# Nanobody replacements against ribonuclease P protein component from Clostridiales bacterium

Target sequence: MKKENRLRKRKQFNWLFKNGHAIHSKGLVLIYIQNKTKNFKVGFSVTKKIGHAVVRNKVKRQLKAIVQKYTDQIINNCTMIFVAKPEILNETFEEMTVEVFGLLNKAKLLKSND

Starting nanobody, numbered sequentially along the chain: QVQLVESGGGLVQAGGSLRLSCAASGATDPIDVMTWFRQAPGKEREFVAAVVDFFDYETYLPSVKGRFTISRDNAKNTVYLQMSSLKPEDTAVYYCGGEEYDDDPYGRVRTYWGQGTQVTVSS

Here is the predicted structure of the unmutated complex.
Amino acid sequence: MKKENRLRKRKQFNWLFKNGHAIHSKGLVLIYIQNKTKNFKVGFSVTKKIGHAVVRNKVKRQLKAIVQKYTDQIINNCTMIFVAKPEILNETFEEMTVEVFGLLNKAKLLKSND
Amino acid sequence: QVQLVESGGGLVQAGGSLRLSCAASGATDPIDVMTWFRQAPGKEREFVAAVVDFFDYETYLPSVKGRFTISRDNAKNTVYLQMSSLKPEDTAVYYCGGEEYDDDPYGRVRTYWGQGTQVTVSS
């Protein structure tokens, strides 16, 4: 995933957790705003409740890979965090992919075909 | 020590304009979030507008959207509220608030408040 699309600073995560719009799926929460960014920003939060570091890093890598595949379909003027719920551990990569895309669509963060 | 000082309040006719200022004295960096609130007599304090520096993100109370504009001058550590098309119901004491988010895992927030400036809109 390109550096320009990564949300990295802790204070930015902290603000979004407190103030962003939230929508839920089975294994994820999407927290987001539409703001004046040149390129969209995405962060990933996988808490210790999910499991050990190896498990958390695997989940994070899977979510990054999914978002990377859809980079060209995401609007530029937004900032978001995907928060993994424990339920994500019972899902295949394909199920995660459907959830990520569904959340992006619900939040209206996908570019229109027109 | 950071102190917020509001100015620019006063008496104005309905339909008129005012610009409020909130200077952050003692601050060396822009404050992360600057917010305007207002409180009319006998009512609870009401959110009016906020600007989030690190996201370049502004949000407004629906009833003032399109009439009020929040802006910043980071060189002066000052936030403005440009109020246009003022109505008698905009009459209130306007307060400036500031929030600074710590860059730690707990997400602690330091909060600052100004003393307020009176805005009175006559019909």
């Amino acid at each position: 995933m390109k550096k320009e699309n990564r949300l990295r600073k802790r204070k930015q995560f902290n603000w979004l957790f407190k103030n962003g719009h939230a929508i839920h799926s089975k294994g994820l929460v999407l927290i987001y705003i539409q703001n004046k960014t040149k390129n969209f920003k995405v962060g990933f939060s996988v808490t210790k409740k999910i499991g050990h570091a190896v498990v958390r890093n695997k989940v994070k890598r899977q979510l990054k890979a999914i978002v990377q595949k859809y980079t060209d379909q995401i609007i530029n003027n937004c900032t978001m965090i995907f928060v993994a719920k424990p339920e994500i551990l019972n899902e295949t990569f394909e199920e995660m992919t459907v959830e990520v895309f569904g959340l992006l669509n619900k939040a209206k963060l996908l570019k229109s075909n027109d | 020590q950071v102190q917020l000082v509001e100015s620019g309040g006063g008496l104005v006719q309905a339909g008129g304009s005012l610009r409020l200022s909130c200077a952050a004295s003692g601050a060396t960096d822009p404050i992360d979030v600057m917010t305007w609130f207002r409180q009319a007599p006998g009512k609870e304090r009401e959110f009016v507008a906020a600007v989030v520096d690190f996201f370049d993100y502004e949000t407004y109370l629906p009833s003032v959207k399109g009439r009020f504009t929040i802006s910043r001058d980071n060189a002066k550590n000052t936030v403005y509220l440009q109020m246009s098309s003022l109505k008698p119901e905009d009459t209130a004491v306007y307060y400036c608030g500031g929030e600074e988010y710590d860059d730690d895992p707990y997400g602690r927030v330091r909060t600052y408040w100004g003393q307020g400036t009176q805005v009175t809109v006559s019909s």

All structures and binding outcomes here are computer predictions based on a modelled interface, not measurements.

## 1. D32G + Y101F

This mutant is a far poorer predicted binder than the starting design, which remains the template. In the template, CDR1 residue D32 forms a salt bridge with target K11, and CDR3 residue Y101 lies against target K11 and W15. Glycine removes the charge and phenylalanine the hydroxyl, but the mutant cannot be placed reliably, and either loss could be responsible.

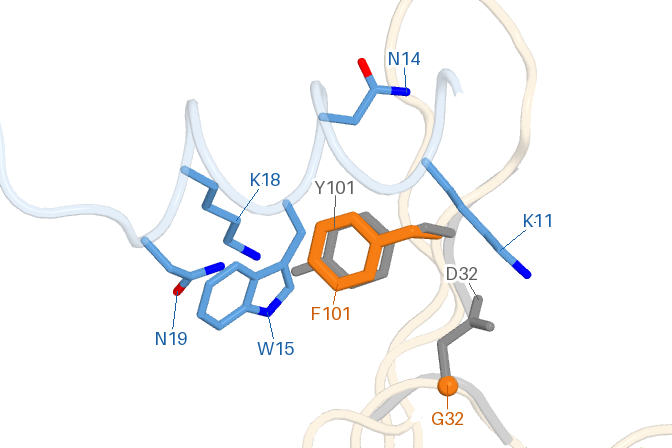
D32G + Y101F with target K11, N14, W15, K18 and N19; old side chains are gray, new ones orange and target residues blue. The close-ups each come from a single predicted structure, whose polar contacts are dashed; a bond that most other predictions lack is treated as absent in the text.

## 2. Y57S + D103Y

These replacements are predicted to impair binding severely and are discarded. Y57 in CDR2 rests against target W15, I33, Q34 and N35, while D103 in CDR3 hydrogen-bonds to the backbone of target R10 and K11. The mutant's position is uncertain, but serine probably covers too little surface, and tyrosine lacks the carboxylate suited to backbone NH groups.

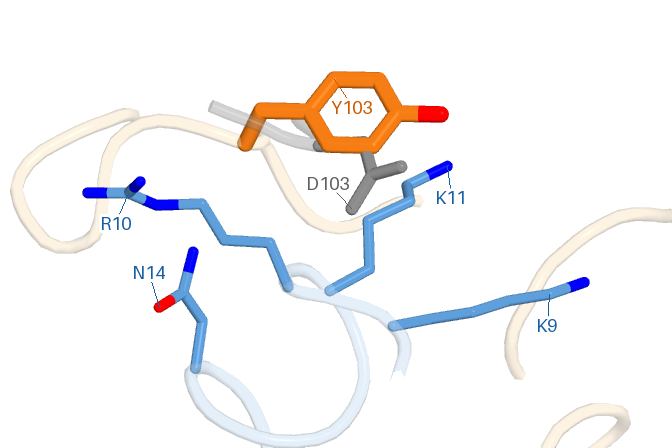
D103Y with target K9, R10, K11 and N14.

## 3. E100D + Y101W

The predicted effect is positive, and this mutant becomes the template. CDR3 position 100 makes no lasting target contact with either side chain. W101 keeps the tyrosine's contacts with target K11 and W15 and extends to N14 and K18, while the backbone of binder F54 gains a hydrogen bond to target Q12. The broader indole ring is the likelier contributor, although neither replacement is tested alone.

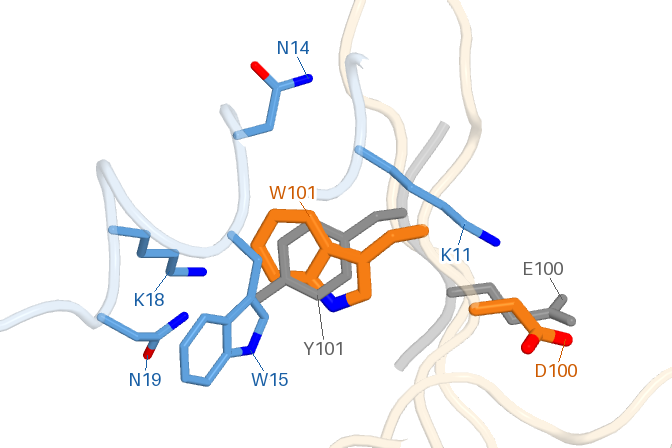
E100D + Y101W with target K11, N14, W15, K18 and N19.

## 4. V52I

V52I is expected to reduce affinity, so valine stays. Both side chains at this CDR2 position touch target W15. The extra carbon may crowd the site, but the contacts themselves offer no explanation.

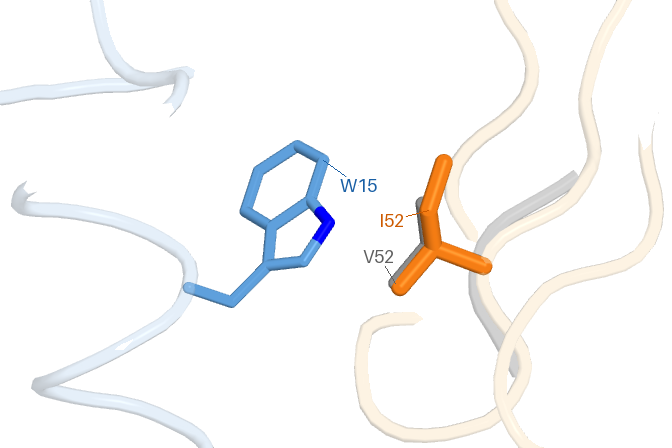
V52I with target W15.

## 5. F55L

This mutant is a better predicted binder and becomes the template. In CDR2, L55 retains the phenylalanine's contacts with target Q12, W15, L16 and I33, and its backbone hydrogen bond to N35. It no longer reaches target T79, and binder D32 stops lying against target K11, though their salt bridge persists. No contact is added, so leucine may simply fit this largely nonpolar patch more comfortably.

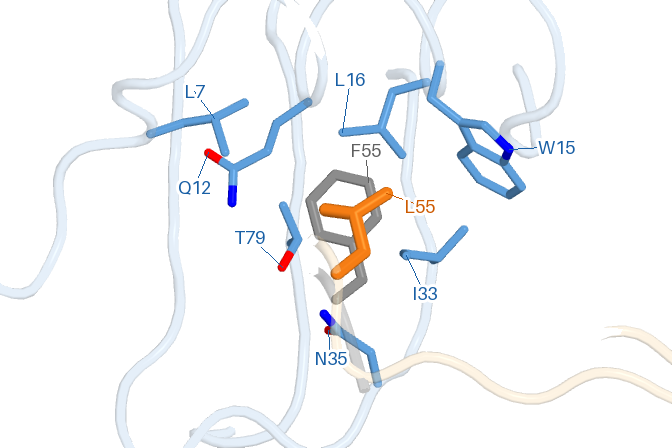
F55L with target L7, Q12, W15, L16, I33, N35 and T79.

## 6. F54W + L55V

The mutant scores far below the template in predicted binding and is dropped. These adjacent CDR2 residues share target Q12 and W15, with F54 also meeting K11, and L55 meeting L16 and I33. Enlarging one and shortening the other may spoil their joint fit, though no dependable complex emerges to show this.

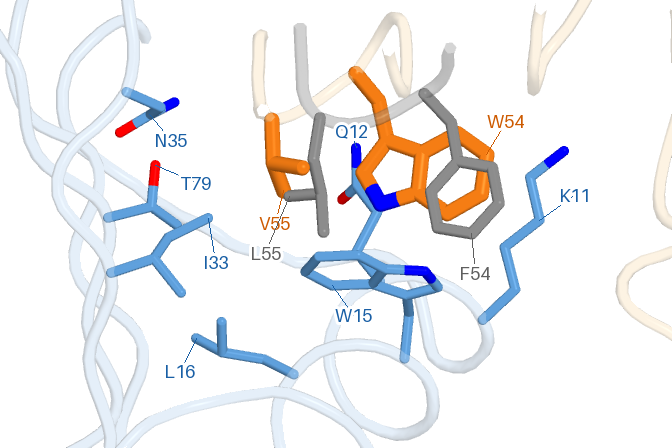
F54W + L55V with target K11, Q12, W15, L16, I33, N35 and T79.

## 7. W101V + G107W

A large loss of affinity is expected, and the template is unchanged. Valine is unlikely to span target K11, N14, W15 and K18 as W101 does. G107, also in CDR3, only grazes target N14 and may leave little room for tryptophan. The binding geometry is unresolved, and the two effects cannot be separated.

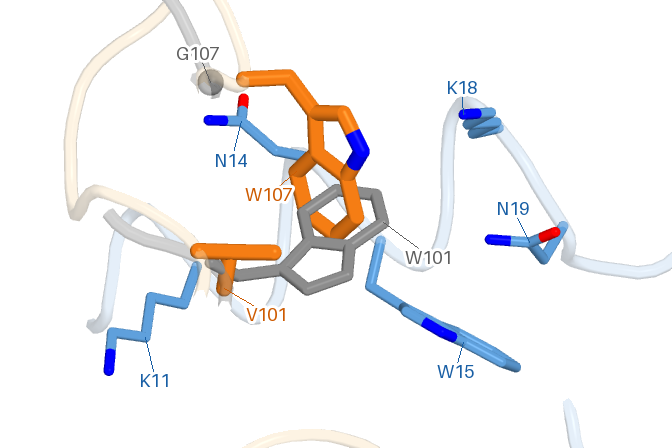
W101V + G107W with target K11, N14, W15, K18 and N19.

## 8. P30I

The predicted effect is strongly negative, and P30I is not adopted here. P30 in CDR1 has no persistent target contact, yet the mutant lacks a well-defined placement. Contacts do not account for this; an indirect effect on loop shape is possible.

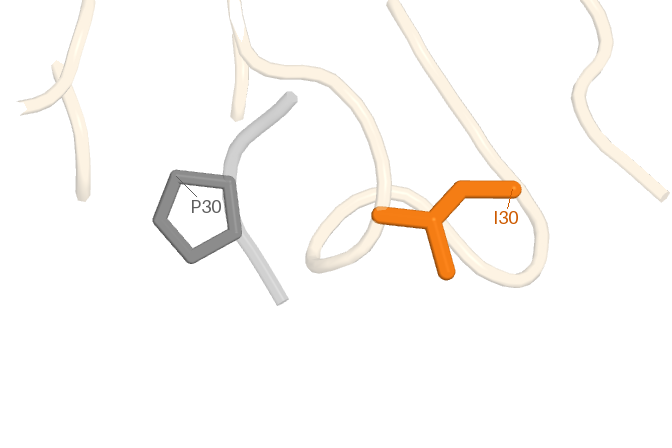
P30I overlaid on the template's pose, with no target residue near enough to draw.

## 9. W101E

W101E is predicted to impair binding greatly, so tryptophan is retained. Although glutamate might seem to complement target K11 and K18, no reliable complex results. The site probably needs a broad ring against target W15 and the lysines' aliphatic stems more than a negative charge.

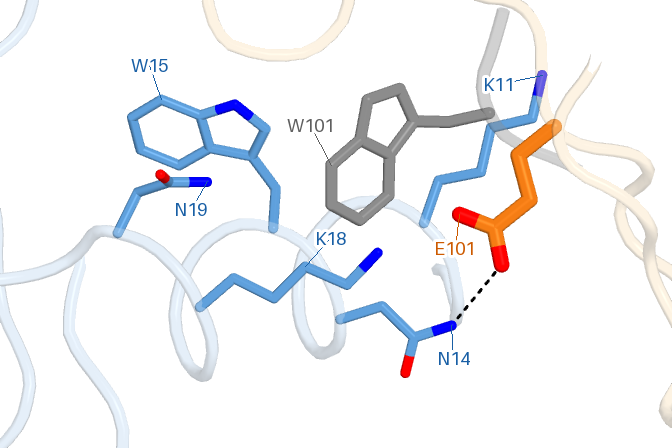
W101E with target K11, N14, W15, K18 and N19.

## 10. V33F + D102E

This mutant is a much poorer predicted binder and is set aside. V33 in CDR1 only brushes target W15, and D102 in CDR3 is similarly marginal to target K11. Both replacements add bulk, which could displace neighboring loops, but the mutant's placement is too uncertain to establish a cause.

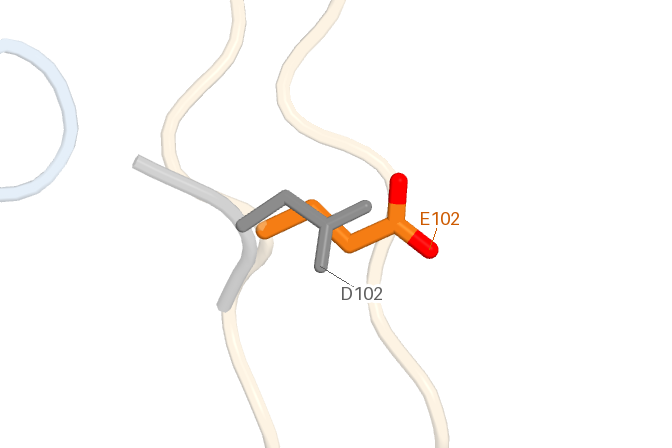
D102E, with no target residue near enough to draw.

## 11. Y57R + D103T

Predicted binding falls far below that of the template, which is kept. The pair removes the ring lying against target W15 and I33 and the carboxylate at the backbone of target R10 and K11. Arginine also brings positive charge near target K36. Any of these could matter, and no trustworthy arrangement is found.

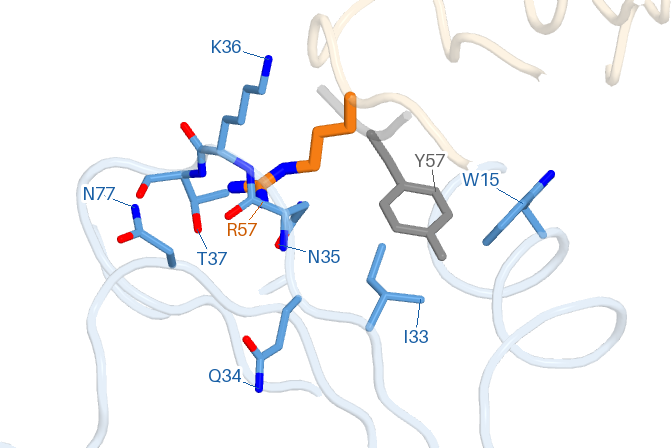
Y57R overlaid on the template's pose, with target W15, I33, Q34, N35, K36, T37 and N77.

## 12. V52I + G107N

Together these replacements are expected to reduce affinity sharply, and neither is kept. I52 still touches target W15, and N107 now contacts and hydrogen-bonds to target N14, but binder W101 loses target K18. The drop exceeds that for V52I alone on an earlier template, suggesting that asparagine may disturb W101 despite its new bond.

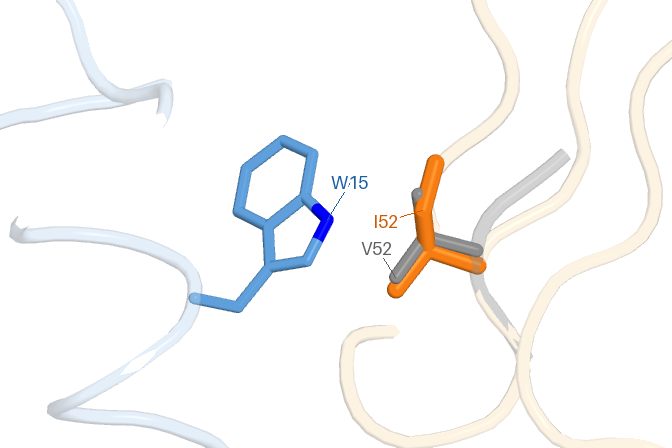
V52I with target W15.

## 13. P30I + D102K

This pair is predicted to improve binding and is carried into the template. I30, like the proline, has no sustained target contact, and K102, like the aspartate, only skims target K11. Binder P105 newly rests against target R10, hinting at a CDR3 adjustment. Since P30I alone is strongly unfavorable in the predictions, the gain appears to depend on D102K, by itself or in combination.

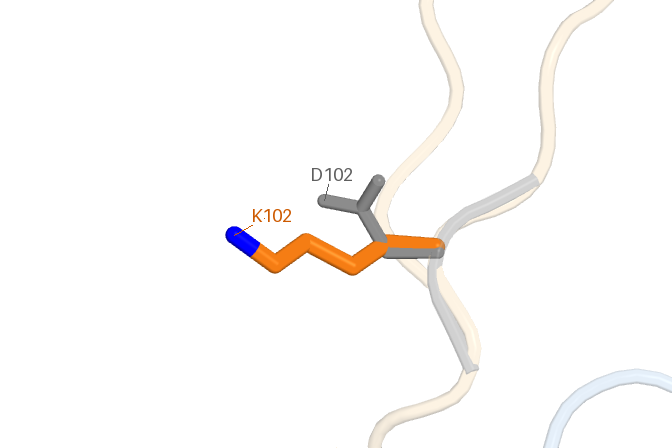
D102K, with no target residue near enough to draw.

## 14. E58Q + W101Y

The predicted effect is large and negative, leaving the template in place. In CDR2, Q58 loses the glutamate's salt bridge to target K36. Y101 keeps target W15 but gives up K11, N14 and K18. Binder D103 gains a salt bridge to target R10, yet loses its contact with K11 and its hydrogen bonds to the R10 and K11 backbone. Both replacements plausibly contribute.

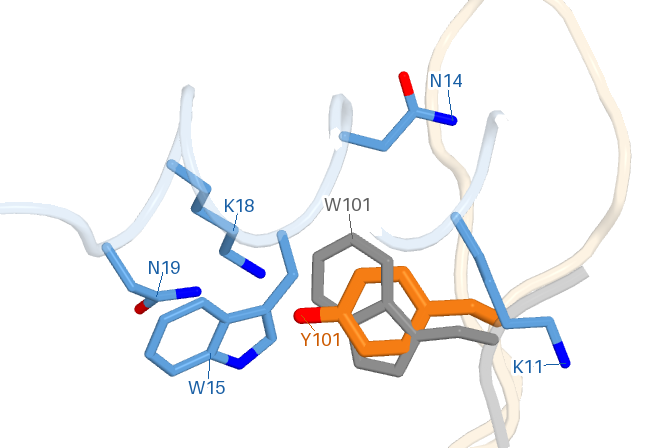
W101Y with target K11, N14, W15, K18 and N19.

## 15. F54W

F54W is expected to reduce affinity substantially and is rejected. W54 keeps target Q12 and W15 and reaches L7 and L16, but loses K11 and the hydrogen bond to Q12. Binder L55 trades target Q12 and L16 for T79, and binder D56 loses its backbone hydrogen bond with target K36. Although binder D32 again lies against target K11, the larger ring appears to push CDR2 out of position.

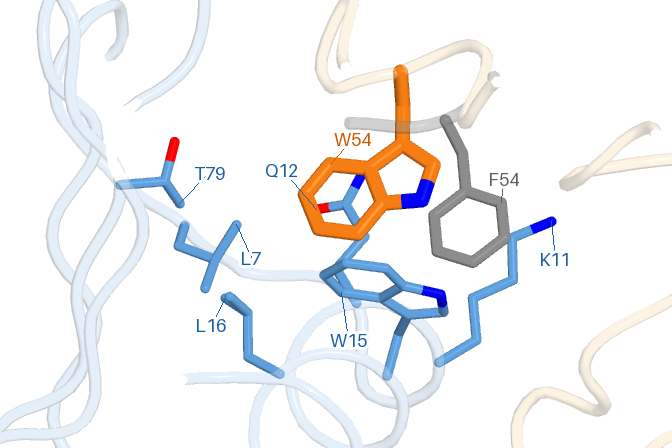
F54W with target L7, K11, Q12, W15, L16 and T79.

## 16. D56M + Y57H

This mutant is a far poorer predicted binder, and the template stands. D56 lies against target K36, and their backbones are hydrogen-bonded. Methionine could preserve that bond but removes a complementary charge, while histidine offers target W15 and I33 a smaller, more polar ring. With no reliable placement, neither can be singled out.

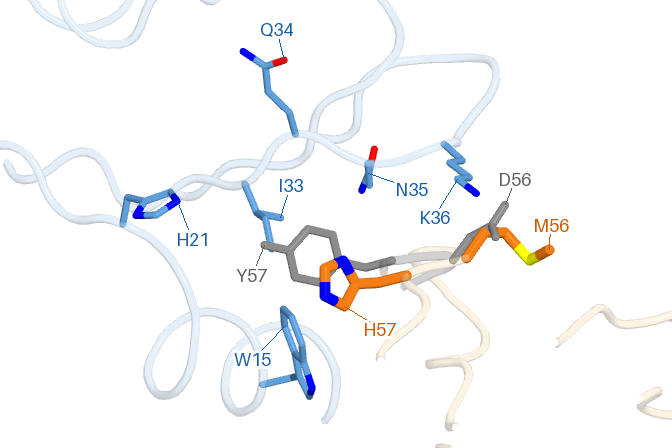
D56M + Y57H with target W15, H21, I33, Q34, N35 and K36.

## What the predictions favor

The best design, P30I + F55L + E100D + Y101W + D102K, is a far better predicted binder than the start and has a confidently modelled interface.

Final sequence: QVQLVESGGGLVQAGGSLRLSCAASGATDIIDVMTWFRQAPGKEREFVAAVVDFLDYETYLPSVKGRFTISRDNAKNTVYLQMSSLKPEDTAVYYCGGEDWKDDPYGRVRTYWGQGTQVTVSS

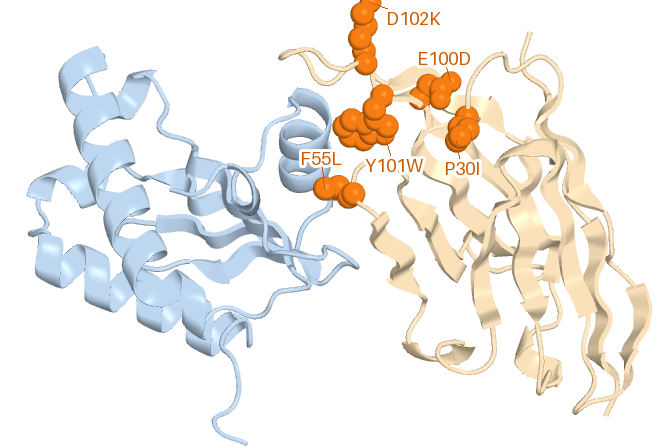
The final complex, with the target pale blue, the binder pale orange and side chains that differ from the start as orange spheres.

The predictions favor closely fitted hydrophobic side chains around target W15: binder V52, F54, L55, Y57 and W101. Size matters, with valine preferred to isoleucine at 52, phenylalanine to tryptophan at 54, and leucine to phenylalanine at 55. Position 101 appears to need a broad aromatic ring reaching from target K11 to K18.

Around this core, the favored design keeps acidic side chains. Binder D32 and E58 form salt bridges with target K11 and K36, D56 lies against K36, and D103 engages the R10 and K11 backbone. Support for these residues and Y57 comes only from paired replacements. Backbone hydrogen bonds from binder positions 54, 55, 56 and 104 reach target Q12, N35, K36 and N14, respectively.

The predictions argue against extra bulk at 52 or 54, an acid at 101, and P30I without D102K. They also warn against judging a replacement by its new contacts when it costs its neighbors theirs.